The target is an NmrA-like domain-containing protein from Mycobacterium.

Target sequence: MALSVVGAQVMPDSGYNTAKAAQENLIKNSGRPYSIVRATPFYEFALGLADSATDGDVVRLPPALFRPIAADDVATAVARAAVARPTNAVLEIAGPEAMGMDDFVRLGLAANGDQRRVVTDAQAPYFGAVIDDHTLAPDETATIFATRYSDWIDADSSRRI

Starting nanobody, numbered sequentially along the chain: QVQLVESGGGLVQTGDSLRLSCAASGRTLSLMAMGWFRQAPGKERELVAAIIIALGITYYADFAKGRFTISRDNAKNMLYLRMSSLKPEDTAVYYCAAGIGPDGGTDPEDMNYWGQGTQVTVSS

Predicted starting complex, target first:
Amino acid sequence: MALSVVGAQVMPDSGYNTAKAAQENLIKNSGRPYSIVRATPFYEFALGLADSATDGDVVRLPPALFRPIAADDVATAVARAAVARPTNAVLEIAGPEAMGMDDFVRLGLAANGDQRRVVTDAQAPYFGAVIDDHTLAPDETATIFATRYSDWIDADSSRRI
Amino acid sequence: QVQLVESGGGLVQTGDSLRLSCAASGRTLSLMAMGWFRQAPGKERELVAAIIIALGITYYADFAKGRFTISRDNAKNMLYLRMSSLKPEDTAVYYCAAGIGPDGGTDPEDMNYWGQGTQVTVSS
Repeated sequence: MALSVVGAQVMPDSGYNTAKAAQENLIKNSGRPYSIVRATPFYEFALGLADSATDGDVVRLPPALFRPIAADDVATAVARAAVARPTNAVLEIAGPEAMGMDDFVRLGLAANGDQRRVVTDAQAPYFGAVIDDHTLAPDETATIFATRYSDWIDADSSRRI
Repeated sequence: QVQLVESGGGLVQTGDSLRLSCAASGRTLSLMAMGWFRQAPGKERELVAAIIIALGITYYADFAKGRFTISRDNAKNMLYLRMSSLKPEDTAVYYCAAGIGPDGGTDPEDMNYWGQGTQVTVSS
């Protein structure tokens, strides 16, 4: 069982995602039984995404829609795949809500008391690639998990106190 | 900005144990992955062990399995590598690294921050 990222196969200008795509292809072509779980970006990623896009005190991000997912839901999917027979296939998983990447980070920064200002820019790179509403969209057969971002934020804030 | 500072390297003999430490400071809440990498003279930098932070999943290179243990203390922002049954071929500069990628990727290309490294030398 291997973990990958939704959209990796369609971002040739992204070094990160190109490396993920190459890893998937090596696994698929290995001749060994496999299961690949592709996850959308984790809710926990919001601060890392902000850091990747920070110039001074400004965070520049595209409004591209994506469906981020709680890491606990990813862990559930990974655990299920690890005990199951290999599928020789890719299973995509995603969170319940489509949201703009700019708004995702606005909420994440606010929840952490981070004062950086998010500026929407459709041309802002995402790990080196320009993205749109289709680039990070999960497969229509993807398994959708139930943890909403607002509920995750509330639970996460309680753990930090 | 994250800063990583390694410690605990040194000269040891075959069969010895050693614990490496990595102190992380700065925006450590942004980190999605941390790991130990090593580079021997004339060789490429290679994964030793890594953690996907949000999942708690650990990975080990084949040479490290059964001999090395990676662990993390979230409260202290510390990453550790306990190395046992050391061999001369374990001689290398050991680097702490950390990444901010969307899934906590643990390959060298996924890492955004690197320490300066600490030398481990294992004599026969």

Every structure here is computed, and every statement about binding comes from a prediction of interface quality rather than from a measurement.

## Candidate 1: position 32

The first substitution is M to L at position 32, in the nanobody's CDR1, where the methionine lies against the target's F42, E44 and F45. The change is predicted to destabilize the complex, so the starting design remains the current lead.

L32 keeps E44 and F45 but loses F42. In CDR3, the binder's D103 also leaves F42, and G105 loses its backbone hydrogen bond to the target's Y16. Leucine is shorter and branched, and probably cannot follow this aromatic surface as flexible methionine does.

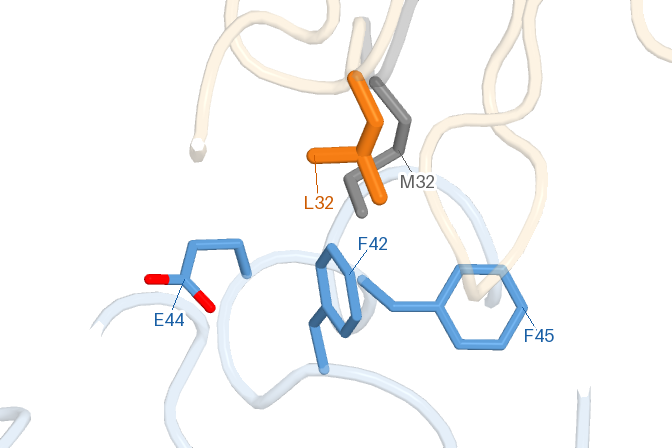
M to L at position 32 beside F42, E44 and F45, with the old side chain in gray, the new one in orange and target residues in blue. Only one of the repeated predictions is pictured each time, with dashes for its possible hydrogen bonds; the text follows the consensus of the predictions, so the two can differ.

## Candidate 2: position 102

Next comes P to K at position 102, in CDR3. The proline nestles among the target's Y16, P41, F45 and F127, and its backbone forms a hydrogen bond with that of F42. Lysine is predicted to destabilize the complex severely and is dropped.

The model cannot place this candidate with confidence, so its contacts are unknown. Plausibly, a long, charged side chain suits the ring-lined site poorly, and the loop also misses proline's rigidity.

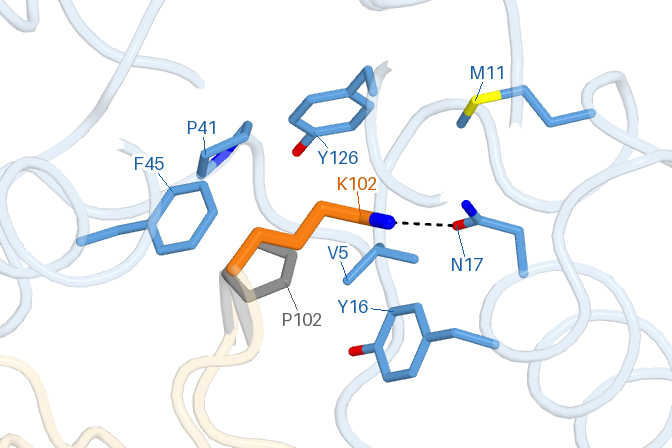
P to K at position 102, with target residues including Y16, P41, F45 and Y126.

## Candidate 3: position 110

This candidate reverses a charge in CDR3 with D to K at position 110, where the aspartate rests against the target's Y16. Predicted stability is essentially unchanged, and the current lead stays.

K110 touches Y16 too, which suggests that in this design the contact depends little on charge.

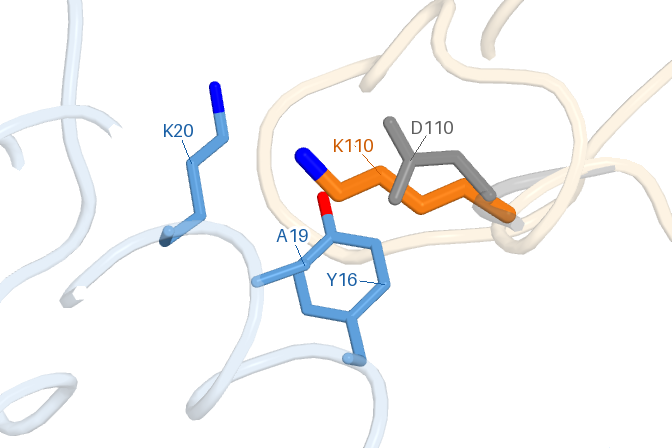
D to K at position 110, with the target's Y16, A19 and K20.

## Candidate 4: position 30

In CDR1, S30 touches L47 and forms a hydrogen bond with D51, both on one target helix. The substitution here is S to E at position 30. A large destabilization of the complex is predicted, and serine is kept.

No reliable binding arrangement emerges. The likely problem is that glutamate replaces a small hydrogen-bond donor with a longer, negative side chain beside the already negative D51.

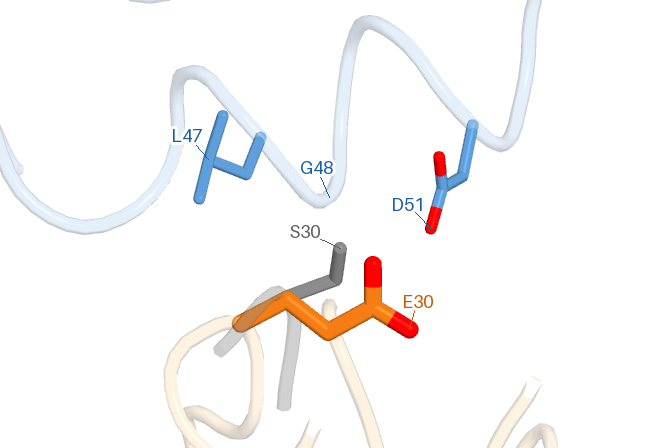
S to E at position 30, with the target's L47, G48 and D51.

## Candidate 5: position 29

One residue earlier comes L to F at position 29, where the leucine only grazes the target's L47 and N112. This substitution is predicted to destabilize the complex strongly, and it is not carried forward.

F29 settles against L47, and the binder's D107 picks up the target's Q23. However, the binder's R27 loses contact with R116, and its I100 comes away from G48 and S52. Making room for the ring may shift the binder enough to cost more than the new contacts provide.

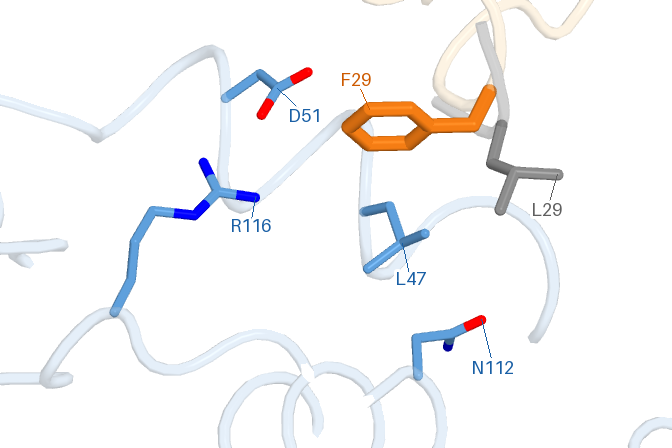
L to F at position 29, with the target's L47, D51, N112 and R116.

## Candidate 6: positions 32 and 52

Here M to L at position 32 is paired with I to F at position 52, in CDR2. M32 lies against the target's F42, E44 and F45, while I52 just brushes L3. Together they are predicted to destabilize the complex, and neither is kept.

L32 again misses F42, and F52 finds no consistent partner. The binder's E109 gains the target's A19, but I100 loses S52 and G105 loses its hydrogen bond to Y16. Since L32 alone is already unfavorable, there is no clear verdict on F52, beyond its failure to rescue the design.

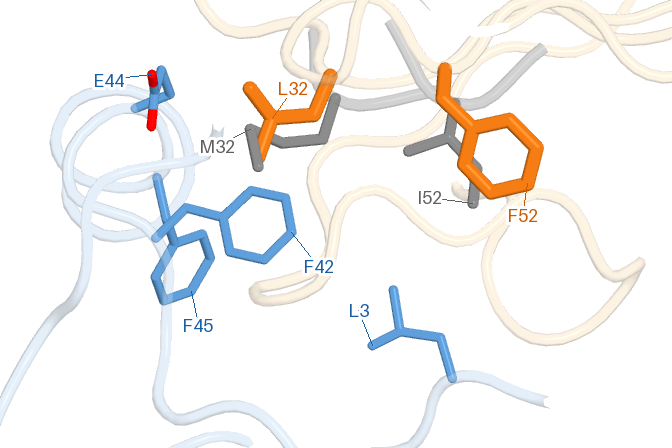
M to L at position 32 and I to F at position 52, with the target's L3, F42, E44 and F45.

## Candidate 7: positions 29 and 107

This candidate combines L to R at position 29 with D to E at position 107, in CDR3. L29 lightly touches the target's L47 and N112, and D107 has no lasting target contact. The pair is predicted to stabilize the complex and becomes the current lead.

R29 lies against the target's R160, E107 skims Q23, and the binder's P102 gains V5. Arginines can stack their flat ends despite sharing a charge, which may make the R160 contact tolerable. Still, these contacts do not clearly explain the gain, and neither substitution can claim it alone.

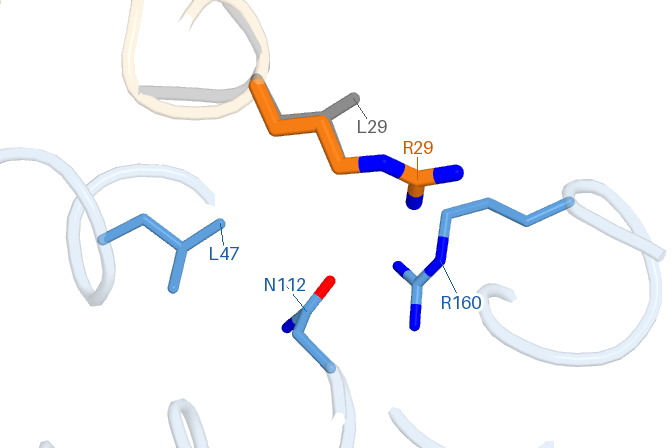
L to R at position 29, with the target's L47, N112 and R160.

## Candidate 8: position 55

In CDR2, L55 fills a hydrophobic patch formed by the target's F42 and the helix residues A71, V74 and A75. The candidate changes L to Q at position 55. The prediction is a sharply destabilized complex, so leucine stays.

Q55 touches A71 and forms a hydrogen bond with its backbone, but gives up F42, V74 and A75. The binder's G105 also loses its bond to Y16. A polar link seems a poor trade for covering this greasy surface.

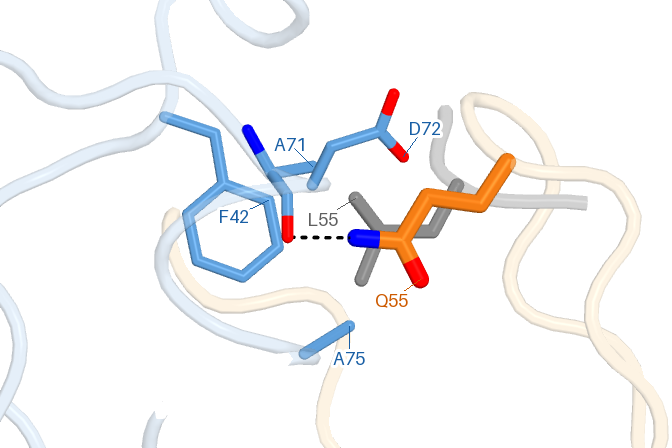
L to Q at position 55, with the old binder laid onto the new pose and the target's F42, A71, D72 and A75 drawn.

## Candidate 9: positions 29 and 30

Two neighbors change together: R to Y at position 29 and S to R at position 30. R29 lies against the target's R160, while S30 touches L47 and bonds to D51. This combination is predicted to destabilize the complex greatly, leaving the current lead in place.

The new contacts look attractive. Y29 meets L47 and forms a hydrogen bond with D51, R30 makes a salt bridge with D51, and the binder's I57 reaches V78. Yet R27 loses the target's R116, and I100 loses G48 and S52, just as with F29. That echo suggests an aromatic ring at 29 disturbs the fit, though R30 may share the blame.

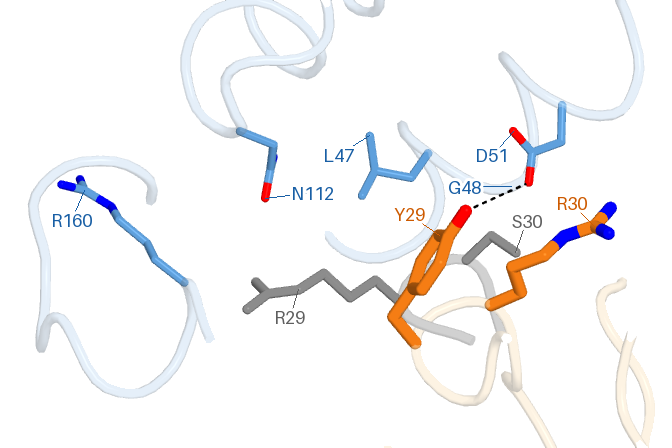
R to Y at position 29 and S to R at position 30, with the target's L47, G48, D51, N112 and R160.

## Candidate 10: position 103

Back in CDR3, the substitution is D to I at position 103. The aspartate touches the target's V5, Y16 and F42, with a hydrogen bond to Y16 and a salt bridge to K20. Isoleucine is predicted to stabilize the complex, and this design takes over as the current lead.

I103 spreads across the target strand at L3, S4 and V5, and also touches K20 and F42. The backbone hydrogen bond to Y16 passes from the binder's G105 to G104. Burying a charge means stripping away its water, so this largely nonpolar site probably gains more from isoleucine than it loses with aspartate's polar bonds.

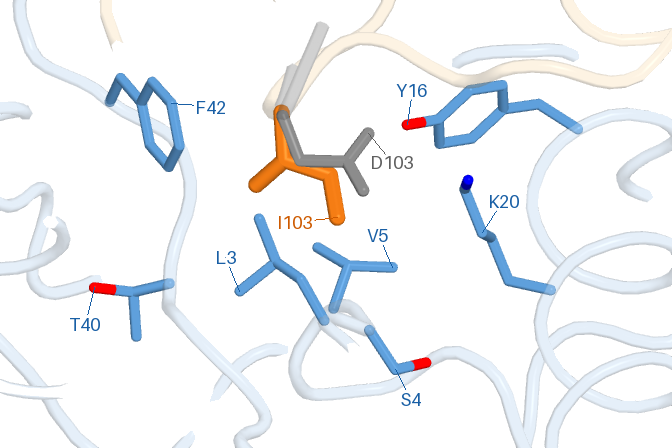
D to I at position 103, with target residues including L3, S4, V5, Y16, K20 and F42.

## Candidate 11: position 104

Next door is G to S at position 104, where the glycine backbone forms a hydrogen bond with the target's Y16. The complex is predicted to be much less stable, and glycine is retained.

S104 preserves that bond, and the binder's P102 even picks up F127, so the contacts do not explain the drop. The loop may need a backbone shape that only glycine adopts easily.

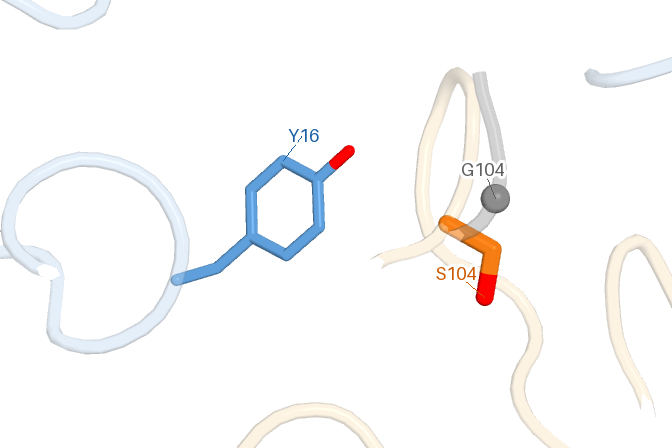
G to S at position 104, with the target's Y16.

## Candidate 12: position 52

This candidate makes the substitution I to N at position 52, which has no consistent target contact in the current lead. It is predicted to stabilize the complex and is carried forward as the new current lead.

N52 only brushes the target's L3 and F42, while the binder's G104 and D110 both lose their contacts with Y16. Nothing there readily accounts for the improvement, which may come from an indirect effect on how the loops sit.

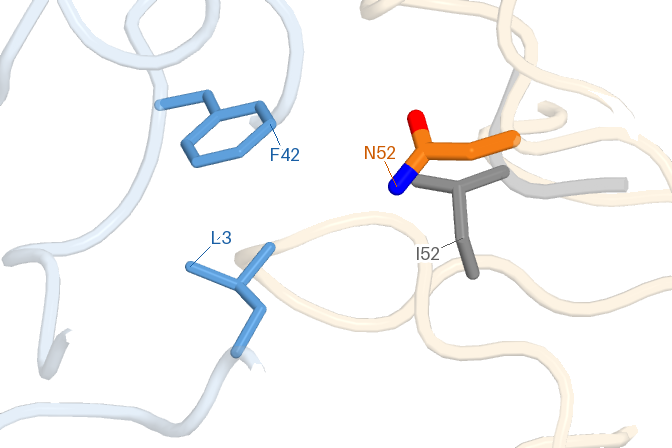
I to N at position 52, with the target's L3 and F42.

## Candidate 13: position 30

The substitution is S to D at position 30, where serine still touches the target's L47 and bonds to D51. Aspartate is predicted to destabilize the complex, so the current lead holds.

D30 keeps L47 but trades the hydrogen bond for a negative charge close to D51. The binder's R27 loses R116, although P102 gains F127. As with glutamate, charge repulsion is the likely cost.

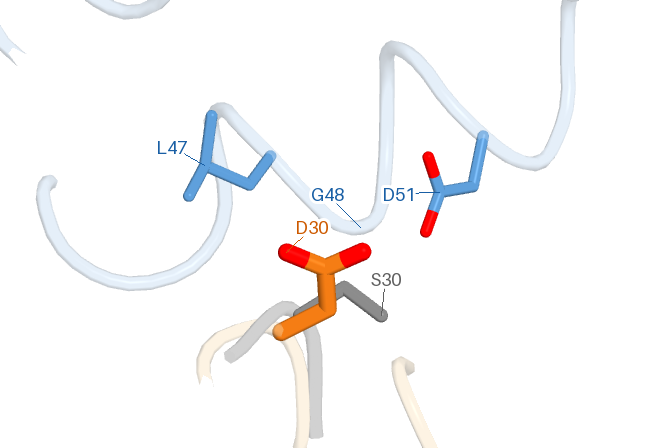
S to D at position 30, with the target's L47, G48 and D51.

## Candidate 14: positions 29 and 107

Two starting residues return, through R to L at position 29 and E to D at position 107. In the current lead, R29 lies against the target's R160 and forms a hydrogen bond with N112, while E107 skims Q23. The pair is predicted to leave the complex about as stable as before, so R29 and E107 stay.

L29 makes only slight contact with L47, but D107 gains a salt bridge to K20 and a hydrogen bond to Q23. These changes may offset each other, or the earlier benefit may have faded now that I103 and N52 are present.

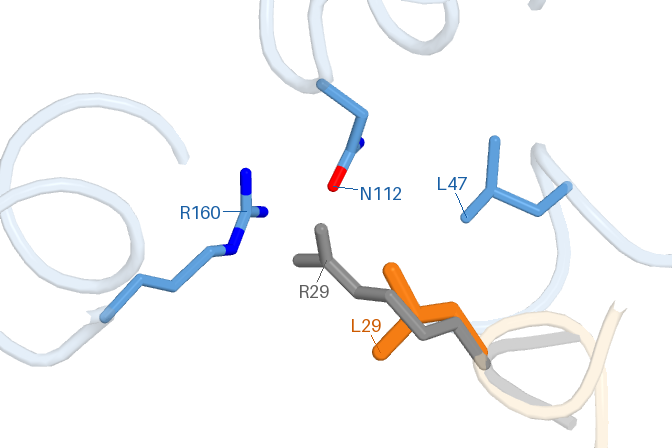
R to L at position 29, with the target's L47, N112 and R160.

## Candidate 15: positions 30 and 54

This candidate pairs S to N at position 30 with A to F at position 54, in CDR2. S30 contacts the target's L47 and D51, and A54 sits against F42 and E44. The prediction is that the pair destabilizes the complex, and neither substitution is adopted.

N30 keeps L47 and the hydrogen bond to D51 while adding G48, and the binder's P102 gains F127. F54 holds on to E44 but loses F42. The ring may be too large for alanine's spot, though the two effects cannot be separated.

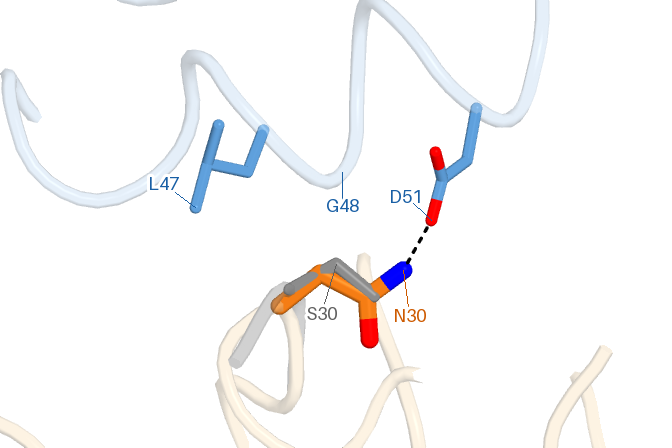
S to N at position 30, with the target's L47, G48 and D51.

## What the target wants

The best design is candidate 12, predicted with a confident interface to form a far more stable complex than the starting nanobody. It carries L to R at position 29, I to N at position 52, D to I at position 103 and D to E at position 107.

Final sequence: QVQLVESGGGLVQTGDSLRLSCAASGRTRSLMAMGWFRQAPGKERELVAAINIALGITYYADFAKGRFTISRDNAKNMLYLRMSSLKPEDTAVYYCAAGIGPIGGTEPEDMNYWGQGTQVTVSS

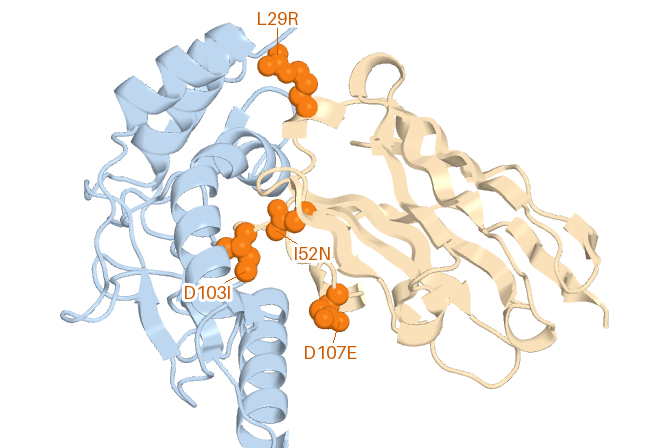
The whole final complex, with the target in pale blue, the binder in pale orange and the side chains that differ from the start as orange spheres.

The predictions favor close nonpolar packing around the target's F42, supplied by all three binder loops. That means flexible methionine at 32, leucine at 55 for the patch at A71, V74 and A75, proline at 102 among Y16, P41 and F45, and isoleucine at 103 against the L3 to V5 strand. Alanine at 54 also meets F42, though the case for keeping it small rests on a paired substitution.

Along the target helix bearing D51, the predictions favor a small, neutral hydrogen-bond donor at binder position 30, with I100 staying against G48 and S52. They also prefer glycine at 104 and asparagine at 52, for reasons the contacts leave open. Positions 107 and 110 appear more forgiving, although D110 forms a salt bridge with the target's K20 in the final design and was varied only in the starting one.

The choices to avoid, by these predictions, are acids at 30, aromatic rings at 29, leucine at 32, and polar or charged side chains at 55 and 102. A new hydrogen bond or salt bridge appears to be worth little here if it comes at the expense of nonpolar packing.